The starting design was an antibody Fv set against a loop-rich face of an SRPBCC domain-containing protein from Nocardioides. All structures and effects on binding described here were computed, not measured in an experiment.

Target sequence: MDLSPIVVEQVVPVGPDAAFTAFTRDLGAWWDPRLTPDPATYTGVDLDPEVGGEVAMRHGDERFVWGRVSAWEPGVRYAQSFTLALDRAHPTSLEVTFAAEEGGTRVRLTHGGWTAENGHRRGTFGEWGLLLGRYAQHVAGAAG

Starting design: VH: QVQLLESGAVLARPGTSVKISCKASGFNIKKYGIHWVKQRPGQGLEWIGGNYPRKGITMYDPKFQGRVTITADTSTSTVFMELSSLRSEDTAVYYCARRSPSAFKYWGQGTLVTVSS VL: DIQMTQSPSSLSASVGDRVTITCKASQDIRLRLSWYQQKPEKAPKSLIYYALILTDGVPSRFSGSGSGTDYTLTISSLQPEDFATYYCLQYSSFHLTFGGGTKVEIK

Modelled complex:
Amino acid sequence: MDLSPIVVEQVVPVGPDAAFTAFTRDLGAWWDPRLTPDPATYTGVDLDPEVGGEVAMRHGDERFVWGRVSAWEPGVRYAQSFTLALDRAHPTSLEVTFAAEEGGTRVRLTHGGWTAENGHRRGTFGEWGLLLGRYAQHVAGAAG
Amino acid sequence: QVQLLESGAVLARPGTSVKISCKASGFNIKKYGIHWVKQRPGQGLEWIGGNYPRKGITMYDPKFQGRVTITADTSTSTVFMELSSLRSEDTAVYYCARRSPSAFKYWGQGTLVTVSS
Amino acid sequence: DIQMTQSPSSLSASVGDRVTITCKASQDIRLRLSWYQQKPEKAPKSLIYYALILTDGVPSRFSGSGSGTDYTLTISSLQPEDFATYYCLQYSSFHLTFGGGTKVEIK
Repeated sequence: MDLSPIVVEQVVPVGPDAAFTAFTRDLGAWWDPRLTPDPATYTGVDLDPEVGGEVAMRHGDERFVWGRVSAWEPGVRYAQSFTLALDRAHPTSLEVTFAAEEGGTRVRLTHGGWTAENGHRRGTFGEWGLLLGRYAQHVAGAAG
Repeated sequence: QVQLLESGAVLARPGTSVKISCKASGFNIKKYGIHWVKQRPGQGLEWIGGNYPRKGITMYDPKFQGRVTITADTSTSTVFMELSSLRSEDTAVYYCARRSPSAFKYWGQGTLVTVSS
Repeated sequence: DIQMTQSPSSLSASVGDRVTITCKASQDIRLRLSWYQQKPEKAPKSLIYYALILTDGVPSRFSGSGSGTDYTLTISSLQPEDFATYYCLQYSSFHLTFGGGTKVEIK
């Protein structure tokens, strides 16, 4: 059973502060509705921008909490607990780092915290590359 | 609080139509759809169809396509299901239920439709 | 159009027994499955949604599991009030499909 973190990267053509803002503030705009609890009723994501803040999918007026912010370091690092499509008793973690480089920002996403109790679901998380691609497309459209 | 109140029992003749109402309170039917579920005596649950108002879509199970029409009146917070060309196998209880991420947490009390010759 | 196969169609069990009911989808529904309990002449009651999450107010003896096409409802210690018929529902798209139901009878 592979319990190692899932890691994906993307380079985006904006500075780290803008990349961080687009990842967090615009999360609901670039997230793929097909990767939500109920695609037919999805309307966005609410993210409270502080450690301890809730991260919730919106379905009309209802909220589905799937994470809690664990790190909020603008332009550097965002992290949250992660329970989407998982047993809430055995959460995983999502960490995103932003590093300046020539031509933009290297954005590295790590989905870790796999254990014997939740590891059987790790293989169902194969779409992070597609999600980060949607994020990159969102950033490029905003950058003009 | 969320409530769904259905219209009363109906006795109908074969070949006619029935229109059942589902009055919603405690939520906005422009935001949440109402779906309809059939249950024949002693039988299982069958999804008939439902609307998704935020998407502008109404979906029907193929078994009922062409005989069922679901409409909404937002001014009265009421959703209707009309079933035409009634047959004996349409004798059933018809439930309305609110479509949400909890799937169907809120249900009407059911409307008995009896089709007799 | 997604088909749902629910099994068994009926079962008999004693109070205190562990009961399992299964639903199999004709394609991957990615946890978009809910479970319902229905007693005679009553509307169905939601038990579990998103395959794994207990609906508020439902006793903790009920649990859901599974992924992909295969899903299970478990009652860890059957109580007299659990005599009922149970249904799964898939909601992976705009079209919804119920399983055929499982009647649970107390011995």

Numbering is sequential along each chain. In the starting model, heavy-chain Lys31, Arg98 and Arg99 formed salt bridges with target Asp61, Glu62 and Asp38, respectively, while heavy-chain Pro101 rested against target His59 and Glu62. Light-chain Arg30 paired with target Glu127, and light-chain Arg32 hydrogen-bonded to the backbone of target Arg34 and Thr36. Light-chain CDR-L2 and the adjoining Tyr49 covered a largely nonpolar patch that included target Pro37, Phe64 and Leu84 to Leu86.

## Trial 1: heavy-chain position 34

The heavy-chain edit p.Ile34Met was predicted to be advantageous and entered the parent sequence. Neither side chain at this CDR-H1 position made steady contact with the target, but heavy-chain Ser102 gained a hydrogen bond to target Glu62. The effect was presumably indirect, with the more flexible methionine perhaps adjusting the packing beneath the binding loops.

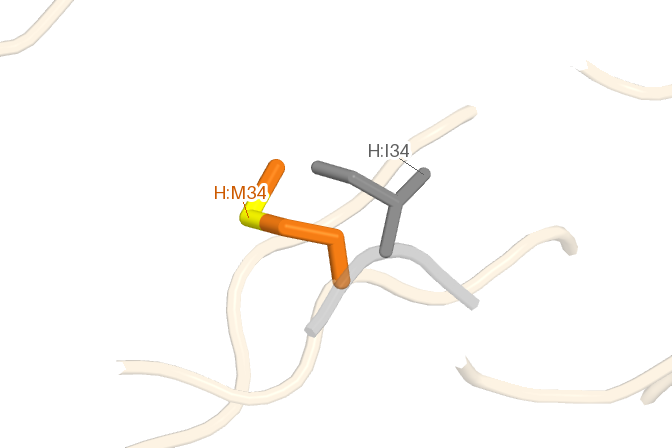
Heavy-chain p.Ile34Met is shown with the old side chain gray and the new one orange; target residues, blue in close-ups, are too distant to appear here. These views use one predicted model apiece and draw its polar contacts as dashes; only those that persist from model to model count as bonds in the text.

## Trial 2: heavy-chain position 100

In CDR-H3, heavy-chain p.Ser100Gly was predicted to be damaging and was dropped. Serine had hydrogen-bonded to target Glu62, whereas glycine only grazed target Asp38 and Thr41. Heavy-chain Ser102 also lost its bond to that glutamate, and added contact between heavy-chain Arg99 and target Asp38 did not compensate. Glycine probably loosened the loop as well as removing a useful hydroxyl.

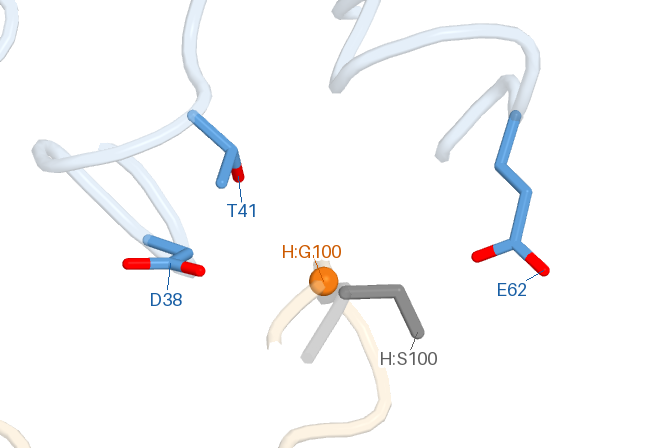
Heavy-chain p.Ser100Gly is shown with target Asp38, Thr41 and Glu62.

## Trial 3: light-chain position 32

Light-chain p.Arg32Tyr, in CDR-L1, was predicted to be severely damaging, so arginine stayed. It had lain against target Pro39 and bonded to the backbone of target Arg34 and Thr36; tyrosine merely leaned on target Pro37. Other contacts shifted, with light-chain Asp28 gaining a salt bridge to target Arg121 and heavy-chain Tyr32 losing its bond to the backbone of target Glu62. A guanidinium group can donate to several backbone carbonyls at once, which likely suited this loop better than a phenol ring.

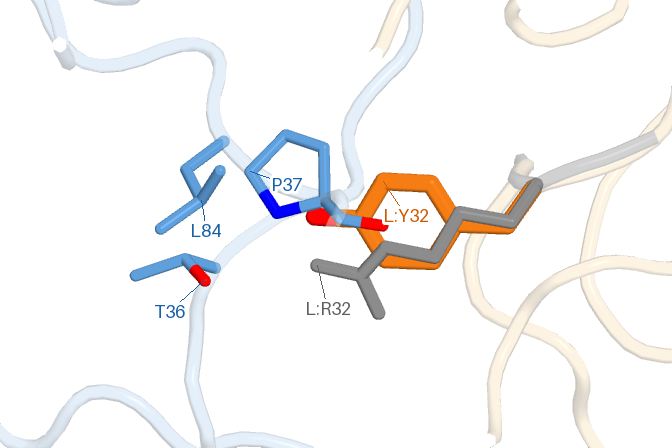
Light-chain p.Arg32Tyr is shown with target Thr36, Pro37 and Leu84, the old binder overlaid on the new pose.

## Trial 4: light-chain position 30

The charge reversal light-chain p.Arg30Glu was predicted to be strongly damaging and was discarded. The CDR-L1 salt bridge to target Glu127 disappeared, and the new glutamate found no steady partner. The backbone of light-chain Gly66 also lost its hydrogen bond to target Arg121. Repulsion between the carboxylates may have eased this edge of the interface apart.

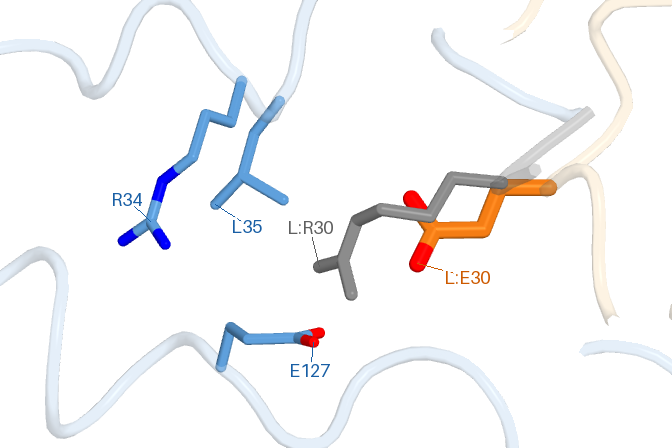
Light-chain p.Arg30Glu is shown beside target Arg34, Leu35 and Glu127.

## Trial 5: heavy-chain position 101

Heavy-chain p.Pro101Leu, in CDR-H3, was predicted to be advantageous and was carried forward. Leucine kept proline's contacts with target His59 and Glu62, reached target Pro37 and Phe64, and made a backbone hydrogen bond to target Glu62. Unlike proline, it offered a backbone NH and a projecting hydrophobic side chain. These gains apparently outweighed the loss of some heavy-chain Tyr32 contacts and of the bond from heavy-chain Ser102 to target Glu62.

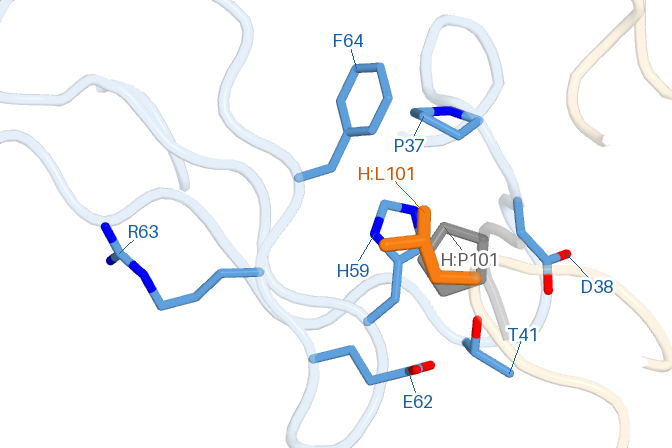
Heavy-chain p.Pro101Leu is shown among target Pro37, Asp38, Thr41, His59, Glu62, Arg63 and Phe64.

## Trial 6: light-chain position 52

A damaging effect was predicted for light-chain p.Leu52Gln, leaving the parent sequence unchanged. This CDR-L2 leucine had nestled against target Leu86 and Arg121. Glutamine instead hydrogen-bonded to target Asp87 and the backbone of target Arg88. Although the heavy chain gained hydrogen bonds too, light-chain Tyr50 lost contact with target Thr36 and Leu84, and light-chain Gly66 lost its bond to target Arg121. The new polar contacts seemingly could not repay the lost packing.

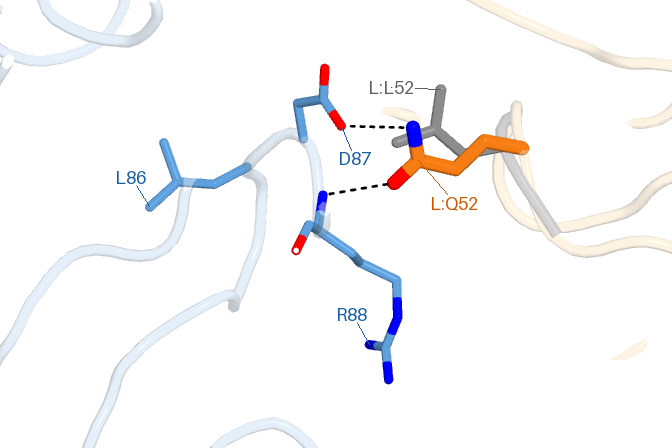
Light-chain p.Leu52Gln is shown with target Leu86, Asp87 and Arg88, the old binder overlaid on the new pose.

## Trial 7: light-chain position 91

Light-chain p.Tyr91Phe, in CDR-L3, was predicted to be severely damaging and was not kept. Both rings only brushed target Pro37 and Asp38, so the contacts did not explain the result. The hydroxyl may have supported the antibody's own loop structure, but that is conjecture.

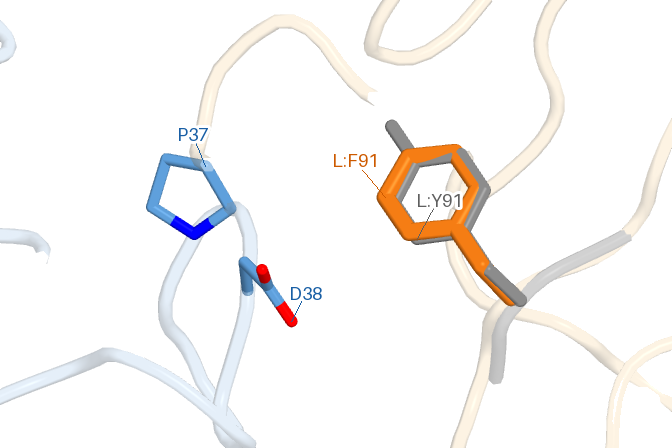
Light-chain p.Tyr91Phe is shown near target Pro37 and Asp38.

## Trial 8: heavy-chain position 31

Heavy-chain p.Lys31Thr was predicted to be tolerated, with essentially no change, and the parent sequence retained lysine. Threonine gave up the CDR-H1 salt bridge to target Asp61 and made only glancing contact with target Thr41, Gly60 and Asp61. That ion pair evidently added little, as is common where water competes for both charges.

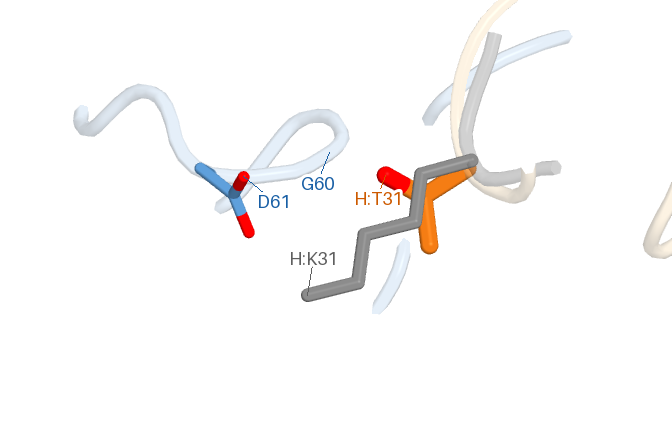
Heavy-chain p.Lys31Thr is shown with target Gly60 and Asp61.

## Trial 9: heavy-chain position 99 and light-chain position 53

Together, heavy-chain p.Arg99Leu and light-chain p.Ile53Asn were predicted to be advantageous, and both joined the parent sequence. In CDR-H3, leucine surrendered the salt bridge to target Asp38 and scarcely reached the target. In CDR-L2, asparagine replaced isoleucine's packing against target Arg88 with a hydrogen bond, a natural role for an amide, and also touched target Phe64. Heavy-chain Ser100 gained a hydrogen bond to target Thr41, and the backbone of heavy-chain Ser102 bonded to target Glu62. Neither edit was tried alone, so the credit could not be divided.

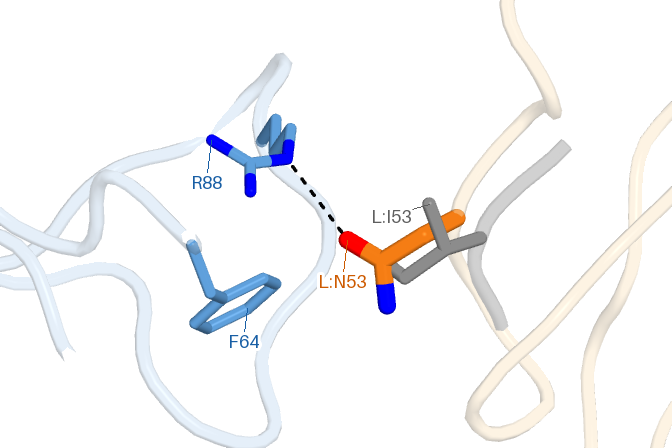
Light-chain p.Ile53Asn is shown with target Phe64 and Arg88.

## Trial 10: heavy-chain position 103

Predicted to be strongly damaging, heavy-chain p.Ala103Gly was set aside. Neither residue steadily touched the target, yet heavy-chain Ser100 lost its hydrogen bond to target Thr41. Alanine plausibly helped CDR-H3 hold a shape that the more flexible glycine could not maintain.

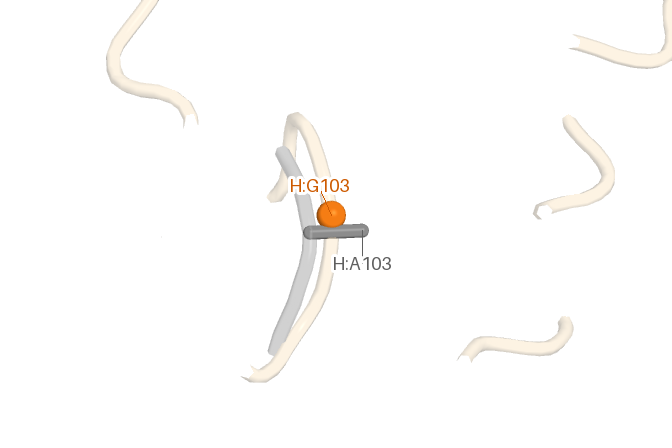
Heavy-chain p.Ala103Gly is shown with no target residue near enough to draw.

## Trial 11: heavy-chain position 52 and light-chain position 32

The combination of heavy-chain p.Tyr52Trp and light-chain p.Arg32Glu was predicted to be damaging, and neither was retained. In CDR-H2, tryptophan only skimmed target Ala40, where tyrosine had sat snugly. Glutamate, lacking arginine's donor groups, lost the bonds to the backbone of target Arg34, Thr36 and Pro37. Heavy-chain Lys31 and Ser100 also lost their polar links to target Asp61 and Thr41. The result fitted a need for donors at light-chain position 32, though tryptophan may have contributed.

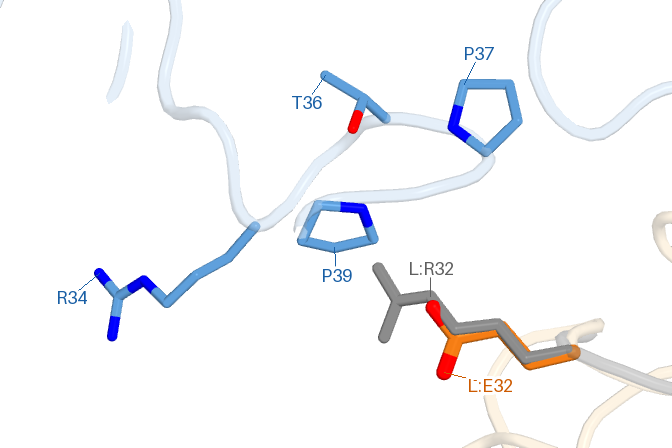
Light-chain p.Arg32Glu is shown with target Arg34, Thr36, Pro37 and Pro39.

## Trial 12: heavy-chain position 99

Heavy-chain p.Leu99His was predicted to be tolerated but about neutral, so leucine remained. Both residues made only marginal contact with target Asp38 and Thr41, while heavy-chain Tyr52 picked up contact with that threonine. A position so lightly engaged probably had room for different chemistries.

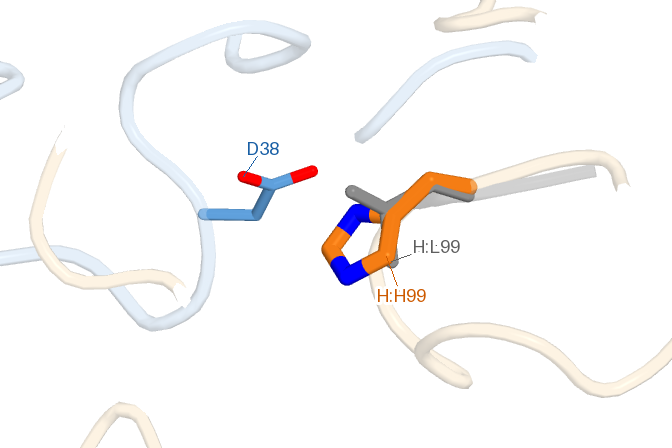
Heavy-chain p.Leu99His is shown beside target Asp38.

## Trial 13: heavy-chain position 101

The isomer swap heavy-chain p.Leu101Ile was predicted to be severely damaging and was rejected. Isoleucine held on to target His59, Glu62 and Phe64 but lost target Pro37 and Arg63, which leucine reached in the parent sequence. Heavy-chain Ser100 let go of target Thr41, and heavy-chain Ser102 lost its backbone bond to target Glu62. Branching closer to the backbone likely altered the fit and disturbed both neighbours.

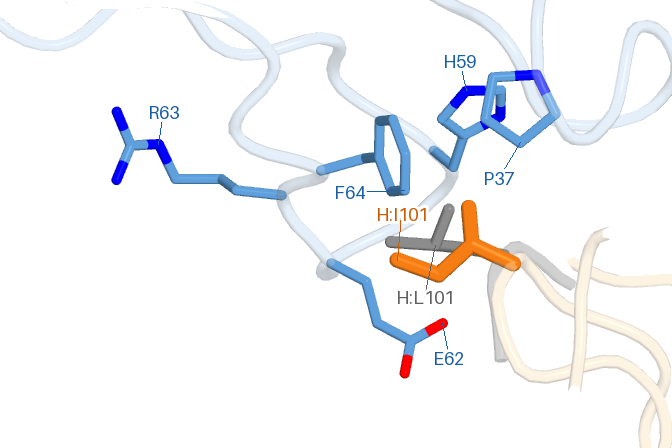
Heavy-chain p.Leu101Ile is shown with target Pro37, His59, Glu62, Arg63 and Phe64.

## Trial 14: heavy-chain positions 27 and 101

Heavy-chain p.Phe27Gly with heavy-chain p.Leu101Arg was predicted to be strongly damaging, and the parent sequence stood. Arginine touched target Phe64 and bonded to the backbone of target Arg63, but lost leucine's other contacts, and the flanking serines suffered the same losses as with isoleucine. Heavy-chain position 27 had no steady target contact either way, though removing its ring could have destabilised CDR-H1. Either edit, or both, may have been responsible.

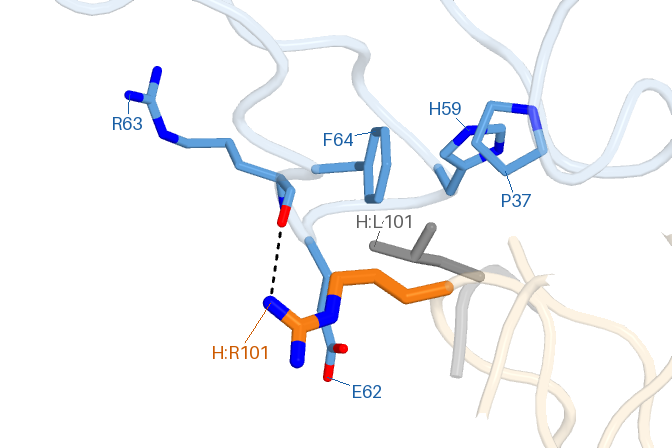
Heavy-chain p.Leu101Arg is shown with target Pro37, His59, Glu62, Arg63 and Phe64.

## The resulting design and the target's preferences

The best design came from trial 9 and was predicted to bind far better than the start. It carried heavy-chain p.Ile34Met, p.Arg99Leu and p.Pro101Leu, plus light-chain p.Ile53Asn.

Final design: VH: QVQLLESGAVLARPGTSVKISCKASGFNIKKYGMHWVKQRPGQGLEWIGGNYPRKGITMYDPKFQGRVTITADTSTSTVFMELSSLRSEDTAVYYCARLSLSAFKYWGQGTLVTVSS VL: DIQMTQSPSSLSASVGDRVTITCKASQDIRLRLSWYQQKPEKAPKSLIYYALNLTDGVPSRFSGSGSGTDYTLTISSLQPEDFATYYCLQYSSFHLTFGGGTKVEIK

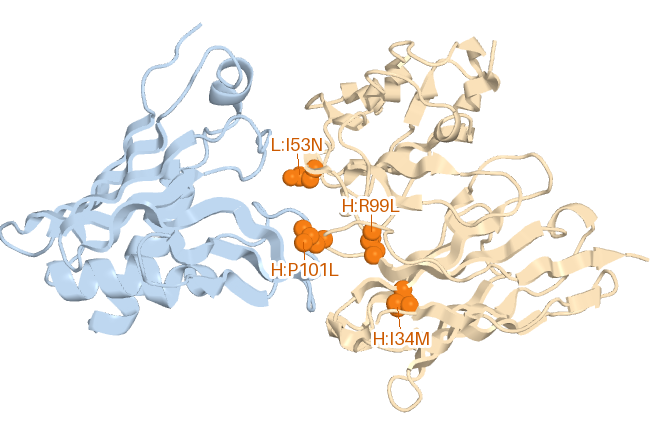
The final complex is shown with the target pale blue, the binder pale orange and the side chains that differ from the start as orange spheres.

In the heavy chain, the predictions favored leucine at position 101, spanning target Pro37, His59 and Glu62 to Phe64, flanked by serines that hydrogen-bonded to target Thr41 and Glu62. Away from direct contact, they preferred heavy-chain Met34 and Ala103, while heavy-chain positions 31 and 99 were more forgiving.

In the light chain, they favored Arg30 opposite target Glu127, Arg32 donating to the backbone around target Thr36, hydrophobic Leu52 against target Leu86, and tyrosine at position 91. Light-chain Asn53 was supported only as part of a pair. The changes to avoid were glycine at heavy-chain position 100 or 103, beta-branched isoleucine at heavy-chain position 101, loss of either CDR-L1 arginine, and trading the packing of light-chain Leu52 for polar contacts.